# A helical minibinder against Immunity protein 7

The target is Immunity protein 7 from Lentzea, possibly a single domain of it: MPEQPSPHRQKHRQMQWSIGVLGDFVWMNLPEARPFLAERIAAEVEEAIDHDRELQPIQPMDTARDVLWYPLIQPALDAEPMDEEWVTRLLRIVREAWELEPPPWEDTRYGLRVYVLENLDVPDYLPIVERLDPALHAVIRNVIGS

The starting design is an 82-residue minibinder: GISEENIDRFEKVIELLKDPNPDKDEVLSILLEAAEDIKENKSGASAQAIQVGFISVAVRKLGVDPENKKAQEILAIIKKFN

The predicted pose of the binder on its target:
């Protein structure tokens, strides 16, 4: 059997091979996101191989931007006709993700704030959020102000 | 989490791929072992996603013939986890 690395090295290796708490939540609860999360994983793996670098964990900002907002939430809000059931489900995922308890080095709320909540806080989208998920609307008001 | 054995395999693959002309059969054999480990170990879906992503990229980077039987076997195994 190969020699086992030390416990500290094992923790570091496990962290490198992580999609994080937000990534795990999205993967498990929003199957439609899996192709986009898989693309983000592939990009990180490609970077590690091509540049002889350690694999870096998928950060909450990457997930919020590249998996949730641009490929799923924004297109759902912009669709005509808008699929209200789908949008409601996406908003619920965001609200539930806001309540995750990640470790201190994973700033899930910052990623969600910058790439989801602030983007929802515009005239075209905010009334939709208020109607379909009043609890998330309240979070946006409290976090971003108004 | 990912098994320590698979992390070892993936790190070995990264090392082998530093060679501009890697031993494709050696890399594919390691990737097949890794794919079988995923199938046998009932790790969580997100741990599967990372490993599947690595194997997919590594097979593509090898540039093997699409008809390569070992590559096809590897890809068939991991396709079940997407």
């Amino acid at each position: 059997m190969p020699e086992q690395p030390s416990p500290h090295r094992q923790k570091h290796r496990q962290m490198q091979w992580s999609i994080g708490v937000l990534g795990d939540f999205v993967w498990m609860n929003l199957p439609e996101a899996r192709p986009f999360l898989a693309e983000r994983i592939a990009a990180e793996v490609e970077e590690a191989i091509d540049h002889d670098r350690e694999l870096q964990p998928i950060q909450p900002m990457d997930t919020a931007r590249d998996v949730l907002w641009y490929p799923l939430i924004q297109p759902a809000l912009d669709a005509e006709p808008m699929d209200e059931e789908w949008v409601t489900r996406l908003l619920r995922i965001v609200r539930e993700a806001w309540e995750l308890e990640p470790p201190p080095w994973e700033d899930t709320r910052y990623g969600l704030r910058v790439y989801v909540l602030e983007n929802l806080d515009v005239p075209d989208y905010l009334p939709i959020v208020e109607r379909l998920d009043p609890a998330l609307h309240a979070v946006i008001r409290n976090v971003i102000g108004s | 989490g990912i098994s320590e054995e698979n992390i070892d395999r993936f790190e070995k693959v990264i090392e082998l791929l530093k060679d501009p002309n890697p031993d494709k059969d050696e890399v594919l054999s390691i990737l097949l072992e890794a794919a079988e480990d995923i199938k046998e170990n009932k790790s969580g879906a997100s741990a599967q996603a990372i490993q599947v992503g690595f194997i997919s990229v590594a097979v593509r980077k090898l540039g093997v013939d699409p008809e390569n039987k070992k590559a096809q076997e590897i890809l068939a195994i991991i396709k079940k986890f997407n």

The binder's first helix meets target Arg13, Trp17 and Ile49. Its third helix crosses target Ile19, Trp27 and Val45 and reaches the acidic Glu46 and Asp50. All structures and outcomes here come from prediction, not from experiment. Each variant is compared with the template, the best design so far, and every substitution is in the binder.

## Variant 1

G1W+I2T+E11Q+A45S is predicted to bind more weakly. Binder Ile2 packs on target Trp17 and makes a backbone hydrogen bond to target Gln14, whereas neither Thr2 nor Trp1 finds a steady contact. Neutral Gln11 cannot replace Glu11's salt bridge to target Arg13, and Ser45, like the alanine, only grazes the target. The lost packing and charge pairing are the likely costs.

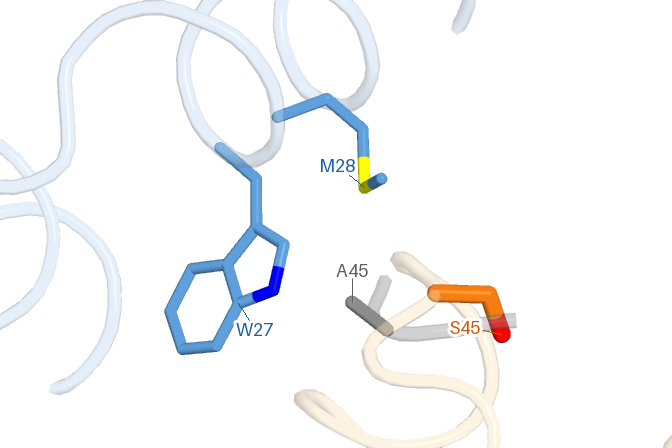
A45S beside target Trp27 and Met28, with the old side chain gray, the new one orange and target residues blue. Here and below, any dashes link polar atoms that lie close in one sampled model; the description keeps to bonds found in a majority of the models.

## Variant 2

With E4K+A49D, the modelled interaction gets far weaker, and no reliable binding mode emerges. In the template, binder Glu4 pairs with target Arg13 and binder Ala49 rests on target Trp27. Lysine would face a like charge and aspartate would press a carboxylate against an aromatic ring, so either could be responsible.

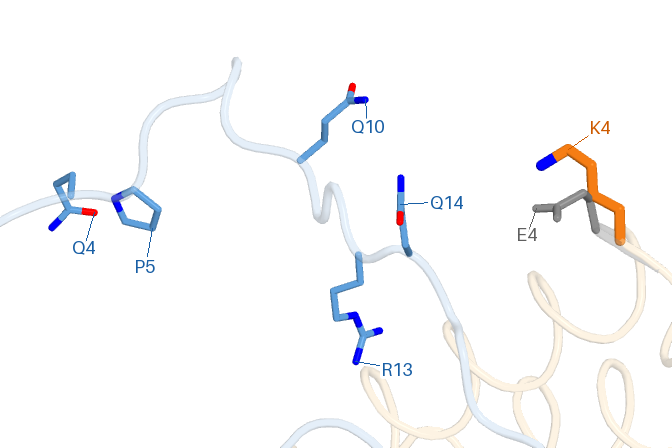
E4K with target Gln10, Arg13 and Gln14.

## Variant 3

I2V+I7Y+L17F+F54W is computed to be unfavorable. The larger rings in helices 1 and 3 reach no new partners: Tyr7 still lies on target Arg13 and Trp17, Phe17 on target Ile49, and Trp54 on target Trp17 and Val45. Val2 loses the hold of Ile2, and binder Ser46 stops packing on target Asp24. A new salt bridge from binder Glu11 to target Arg9 apparently does not compensate.

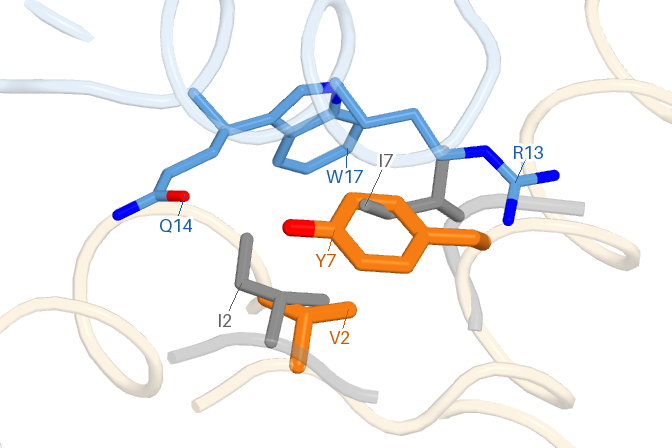
I7Y and I2V near target Arg13, Gln14 and Trp17.

## Variant 4

F10M+L17M+S46L is predicted to bind much worse, with no dependable placement on the target. The methionines replace binder Phe10, which lies on target Trp17, and binder Leu17, on target Ile49. Leucine at 46 cannot supply the serine's hydrogen bond to target Asp24, and may be too greasy for this partly polar spot.

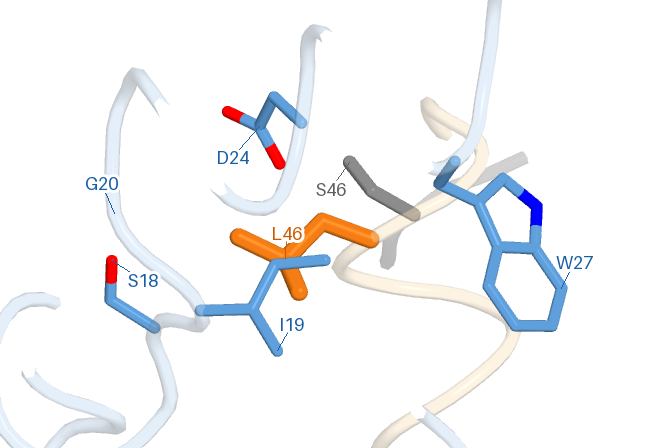
S46L, laid onto the template's pose, with target Ile19, Asp24 and Trp27.

## Variant 5

The pair I2A+F54K greatly weakens the modelled interaction and leaves the binder's position uncertain. Both residues it replaces pack on target Trp17, and binder Phe54 also covers target Val45. Burying a lysine charge between these nonpolar groups is probably costly, though the shortened side chain at 2 may contribute.

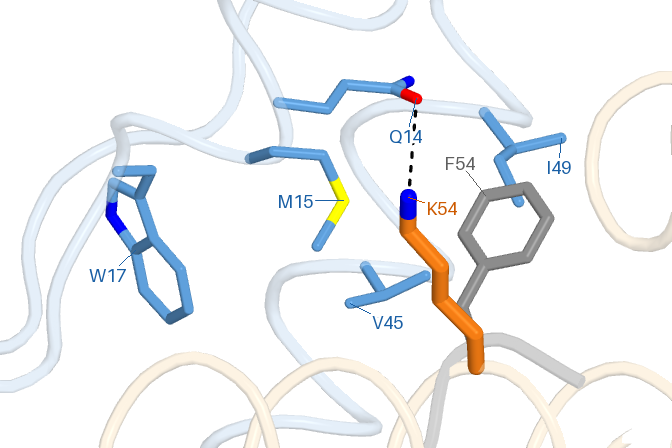
F54K among target Trp17, Val45 and Ile49.

## Variant 6

I14F+S46D+V57L is predicted to bind more tightly and becomes the template. In helix 1, Phe14 packs on target Ala48 and Ile49, where isoleucine only brushed the latter. In helix 3, Leu57 keeps the valine's partners, target Ala42, Val45 and Glu46, and binder Gln48 and Val52 now engage target Trp27. The added packing seems to outweigh several drawbacks: Asp46 sits near the like charge of target Asp24, binder Arg60 loses its salt bridge to target Glu46, and some packing on target Trp17 and Ser18 lapses.

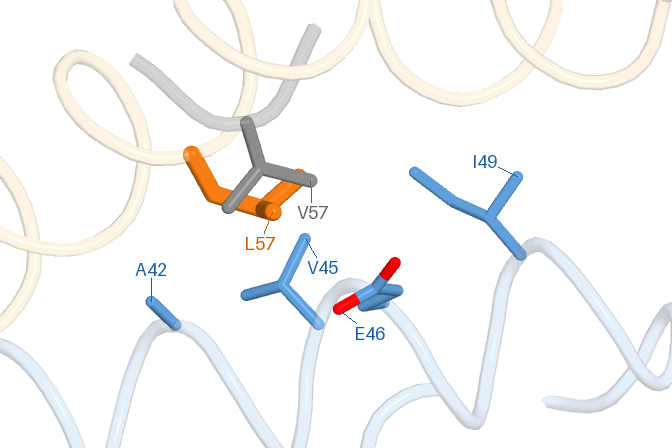
V57L against target Ala42, Val45, Glu46 and Ile49.

## Variant 7

For I50Y+S56I+K61R, all in helix 3, the modelled interaction gets much stronger, and the set is carried forward. Tyr50 keeps the isoleucine's packing on target Trp17 and Ile41, trades target Ile19 for Ser18, and hydrogen-bonds to the backbone of target Gln56. Tyrosine plausibly suits this site by offering a ring to the nonpolar residues and a hydroxyl to the loop. Ile56 lightly touches target Ala38 and Glu39, while Arg61 retains the lysine's contacts with target Ile49 and Asp50. Binder Phe14 also reaches target Leu55. No substitution can be credited alone.

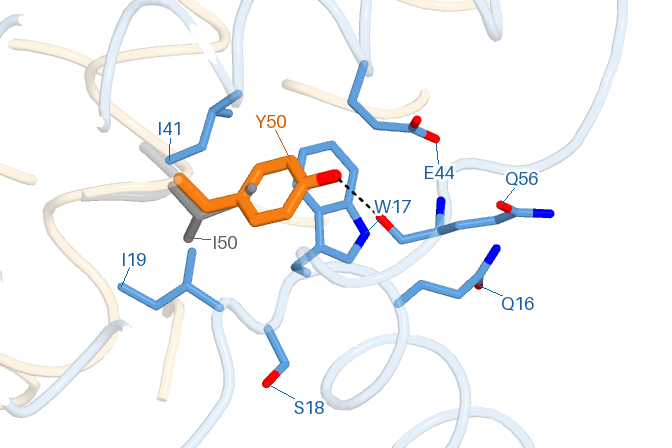
I50Y with target Trp17, Ser18, Ile41 and Gln56.

## Variant 8

I2A+F14L is computed to be strongly unfavorable. Ala2 keeps the backbone hydrogen bond to target Gln14 but no longer packs on target Trp17. Leu14 stays on target Ile49 and Leu55, exchanging target Ala48 for Trp17, and binder Arg61 gains a salt bridge to target Glu46. These modest shifts do not readily explain so large a drop.

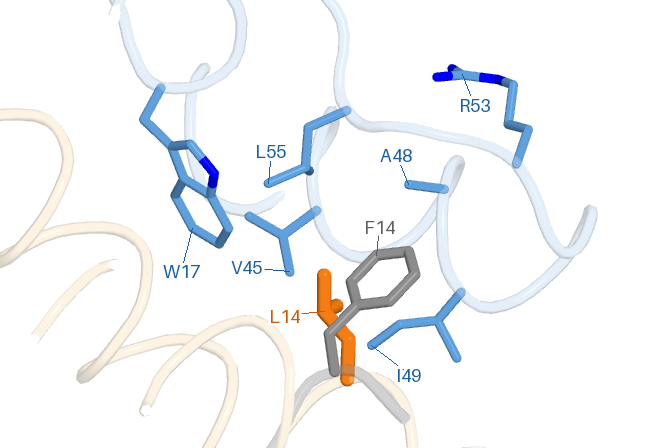
F14L among target Trp17, Ala48, Ile49 and Leu55.

## Variant 9

F14W+A45G+R60L is predicted to bind far more weakly and has no convincing docked position. Tryptophan may crowd the space that binder Phe14 occupies by target Ala48, Ile49 and Leu55. Glycine removes the methyl group resting on target Met28 and tends to loosen a helix, while leucine forfeits Arg60's salt bridge to target Glu39.

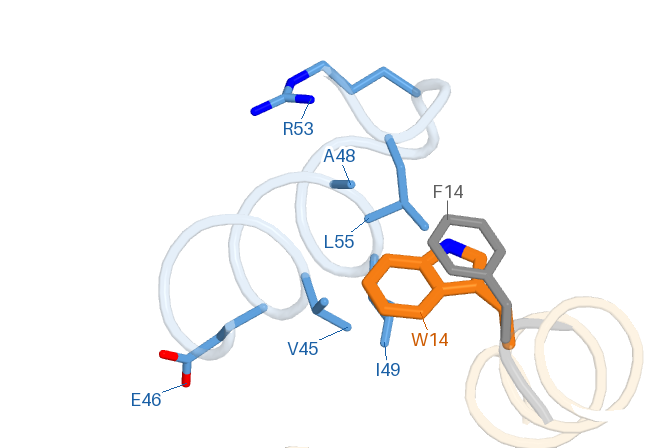
F14W, laid onto the template's pose, near target Ala48, Ile49 and Leu55.

## Variant 10

Under E4S+L57R+R60T, the modelled interaction gets much weaker. Ser4 and Thr60 leave the interface, giving up salt bridges to target Arg13 and Glu39, and binder Tyr50 loses its hydrogen bond. Arg57 keeps the leucine's packing partners and, along with binder Arg61, pairs with target Glu46. The new ion pairs seem a poor exchange, perhaps because Arg57 also brings charge close to target Ala42 and Val45.

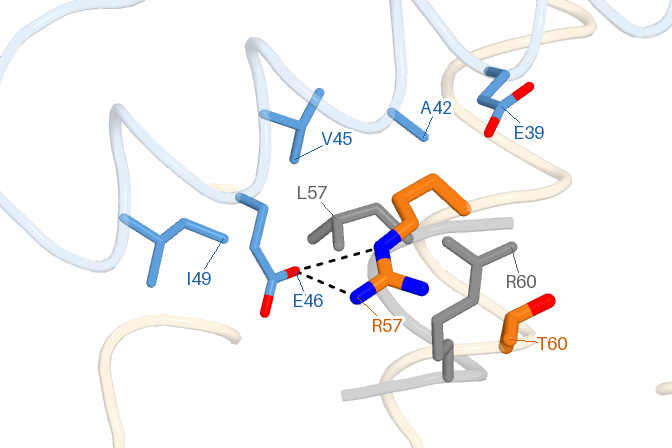
L57R and R60T facing target Glu39, Ala42, Val45 and Glu46.

## Variant 11

R61Q+F81L is predicted to bind far worse, and the complex cannot be modelled with confidence. Glutamine lacks the charge with which binder Arg61 pairs with target Asp50. Binder Phe81, in the terminal loop, bonds to target Arg34 through its backbone, which leucine could also do. The lost charge is therefore the more obvious suspect.

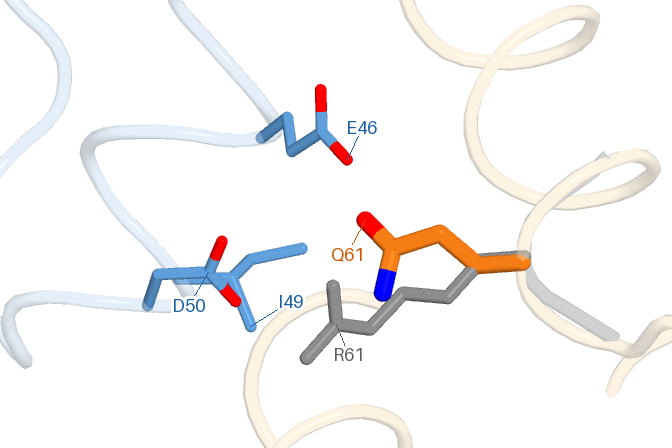
R61Q, laid onto the template's pose, with target Glu46, Ile49 and Asp50.

## Variant 12

I7V+L57I makes the modelled interaction far weaker. Binder Ile7 packs on target Arg13 and Gln14, but the shorter valine just skims Gln14. Ile57 touches the same target residues as leucine, although its branch near the backbone may fit the helix and the surface less well. Even conservative substitutions can be costly in these predictions.

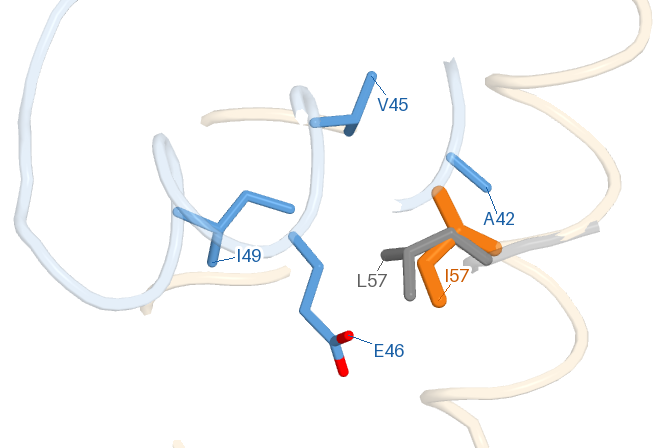
L57I against target Ala42, Val45, Glu46 and Ile49.

## Variant 13

F10Y+Q48N+R61P is computed to be highly unfavorable, with no settled binding mode. Tyrosine adds a hydroxyl to the ring lying on target Trp17. Asparagine may be too short to reproduce binder Gln48's packing and hydrogen bond with target Trp27. Proline removes the salt bridge to target Asp50 and is likely to distort helix 3.

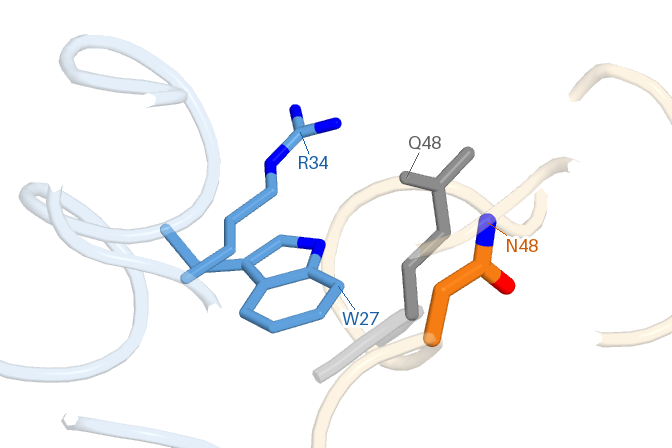
Q48N beside target Trp27 and Arg34.

## Variant 14

G1N+F14I+R61V is predicted to bind much more weakly, again without a trustworthy arrangement of the chains. Binder Gly1 has little contact to lose, and isoleucine at 14 restores the starting residue. Valine at 61 cannot pair with target Asp50, a defect shared with the glutamine and proline variants, though each carries other substitutions too.

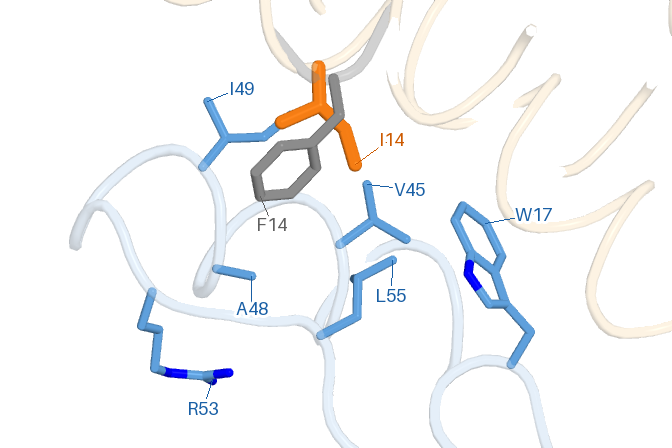
F14I, laid onto the template's pose, near target Ala48, Ile49 and Leu55.

## Variant 15

With E4D+F14I+D46E+F81M, the design is predicted to bind worse. Asp4 keeps its charge but loses the salt bridge to target Arg13, presumably for lack of reach. Met81 lacks the backbone hydrogen bond to target Arg34, so that bond may depend on the side chain after all. Ile14 packs on target Trp17 and Ile49, leaving Ala48 and Leu55, and Glu46 lies against target Asp24.

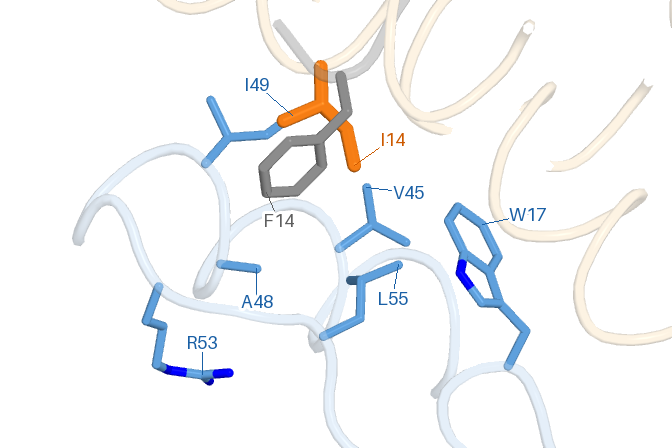
F14I with target Trp17, Ala48, Ile49 and Leu55.

## Variant 16

F10R+F14I+E36K+I55V strengthens the modelled interaction and gives a new template. Arg10 still packs on target Trp17, as arginine's flat, charged end can do on an aromatic ring. Ile14 settles on target Trp17, Val45 and Ile49, so isoleucine alone is unlikely to explain variants 14 and 15. Lys36 and Val55 make no steady target contact.

Elsewhere, binder Ile7 regains target Trp17 and binder Ala45 packs on target Asp24 and Trp27, while binder Ile2 leaves that first tryptophan and binder Tyr50 loses its hydrogen bond. The gain may reflect a reseating of both helices.

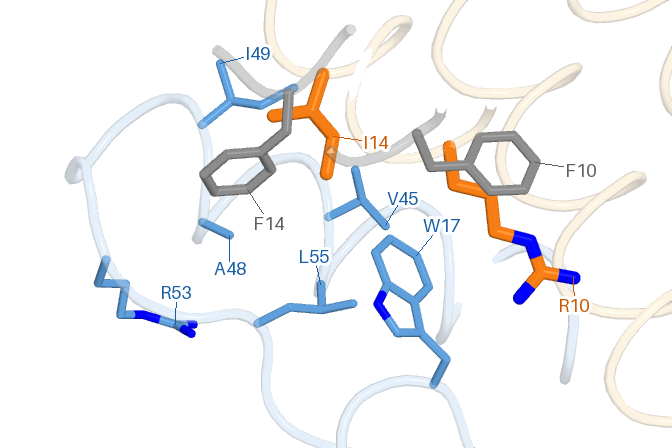
F14I and F10R around target Trp17, Val45 and Ile49.

## Variant 17

R10F+K69P is predicted to bind better, and both substitutions are kept. Phe10 takes over the arginine's contact with target Trp17, binder Ile2 and Glu11 join it there, and binder Asp46 is no longer close to the charge of target Asp24. Position 69, in helix 4, has no steady target contact before or after. Fuller enclosure of the tryptophan is a plausible cause, but an indirect effect of proline cannot be excluded.

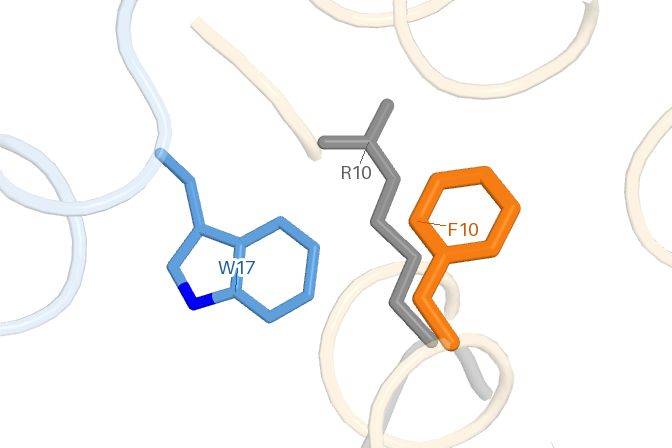
R10F next to target Trp17.

## Variant 18

G1N+E11Q is computed to be very unfavorable. Asn1 gains packing on target Gln14, but Gln11 loses both the salt bridge to target Arg13 and the packing on target Trp17. Binder Tyr50 recovers its hydrogen bond, yet binder Asp46 loses one to the backbone of target Ile19 and again approaches target Asp24. Helix 1 also loses packing on target Val45 and Ile49. Together with variant 1, this suggests that the charge at 11 helps position the binder.

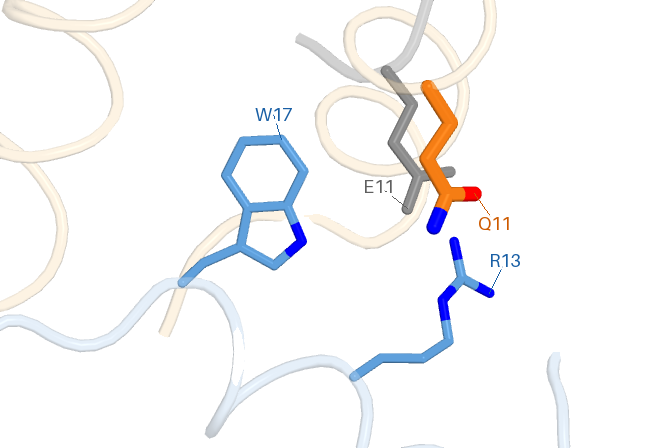
E11Q with target Arg13 and Trp17.

## What the target asks of a binder

The best design is variant 17, confidently modelled and predicted to bind far more tightly than the start: GISEENIDRFEKVIELLKDPNPDKDEVLSILLEAAKDIKENKSGADAQAYQVGFVILAVRRLGVDPENPKAQEILAIIKKFN

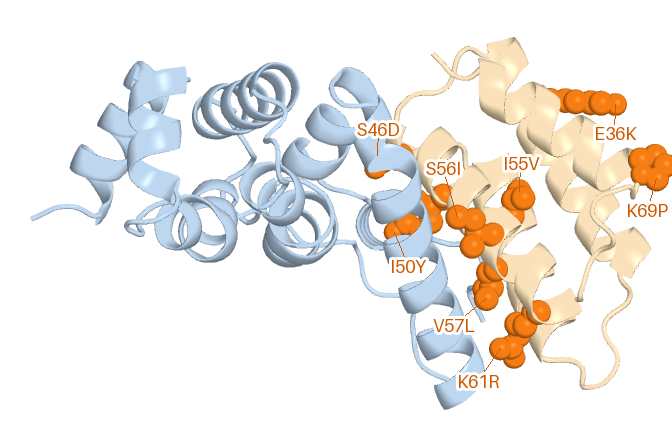
The final complex, with the target pale blue, the binder pale orange and side chains that differ from the start as orange spheres.

The predictions favor a largely nonpolar enclosure of target Trp17, built from binder Ile2, Ile7, Phe10, Ile14, Tyr50 and Phe54. Improved designs have phenylalanine or arginine at 10, and isoleucine or phenylalanine at 14. Binder Leu17, Ile56 and Leu57 extend the packing along the target helix from Ala38 to Ile49. Target Trp27 is met by small alanines at binder 45 and 49, with Gln48 and Val52 alongside.

Around this core, the predictions favor complementary charges with enough reach. Binder Glu4, Asp8 and Glu11 pair with target Arg13, binder Lys18 with target Asp52, and binder Arg60 and Arg61 with the acidic run of target Glu39, Glu46 and Asp50. Short polar residues suit binder position 46, where aspartate bonds to the backbone of target Ile19, and the binder's last two residues offer backbone hydrogen bonds to target Arg34.

The predictions disfavor variants that remove charge at binder 4, 11, 60 or 61, shorten the side chains at 2 or 7, put charge at 49, 54 or 57, or use tryptophan at 14 or 54. Because every substitution is tested alongside others, these preferences are inferences from combinations.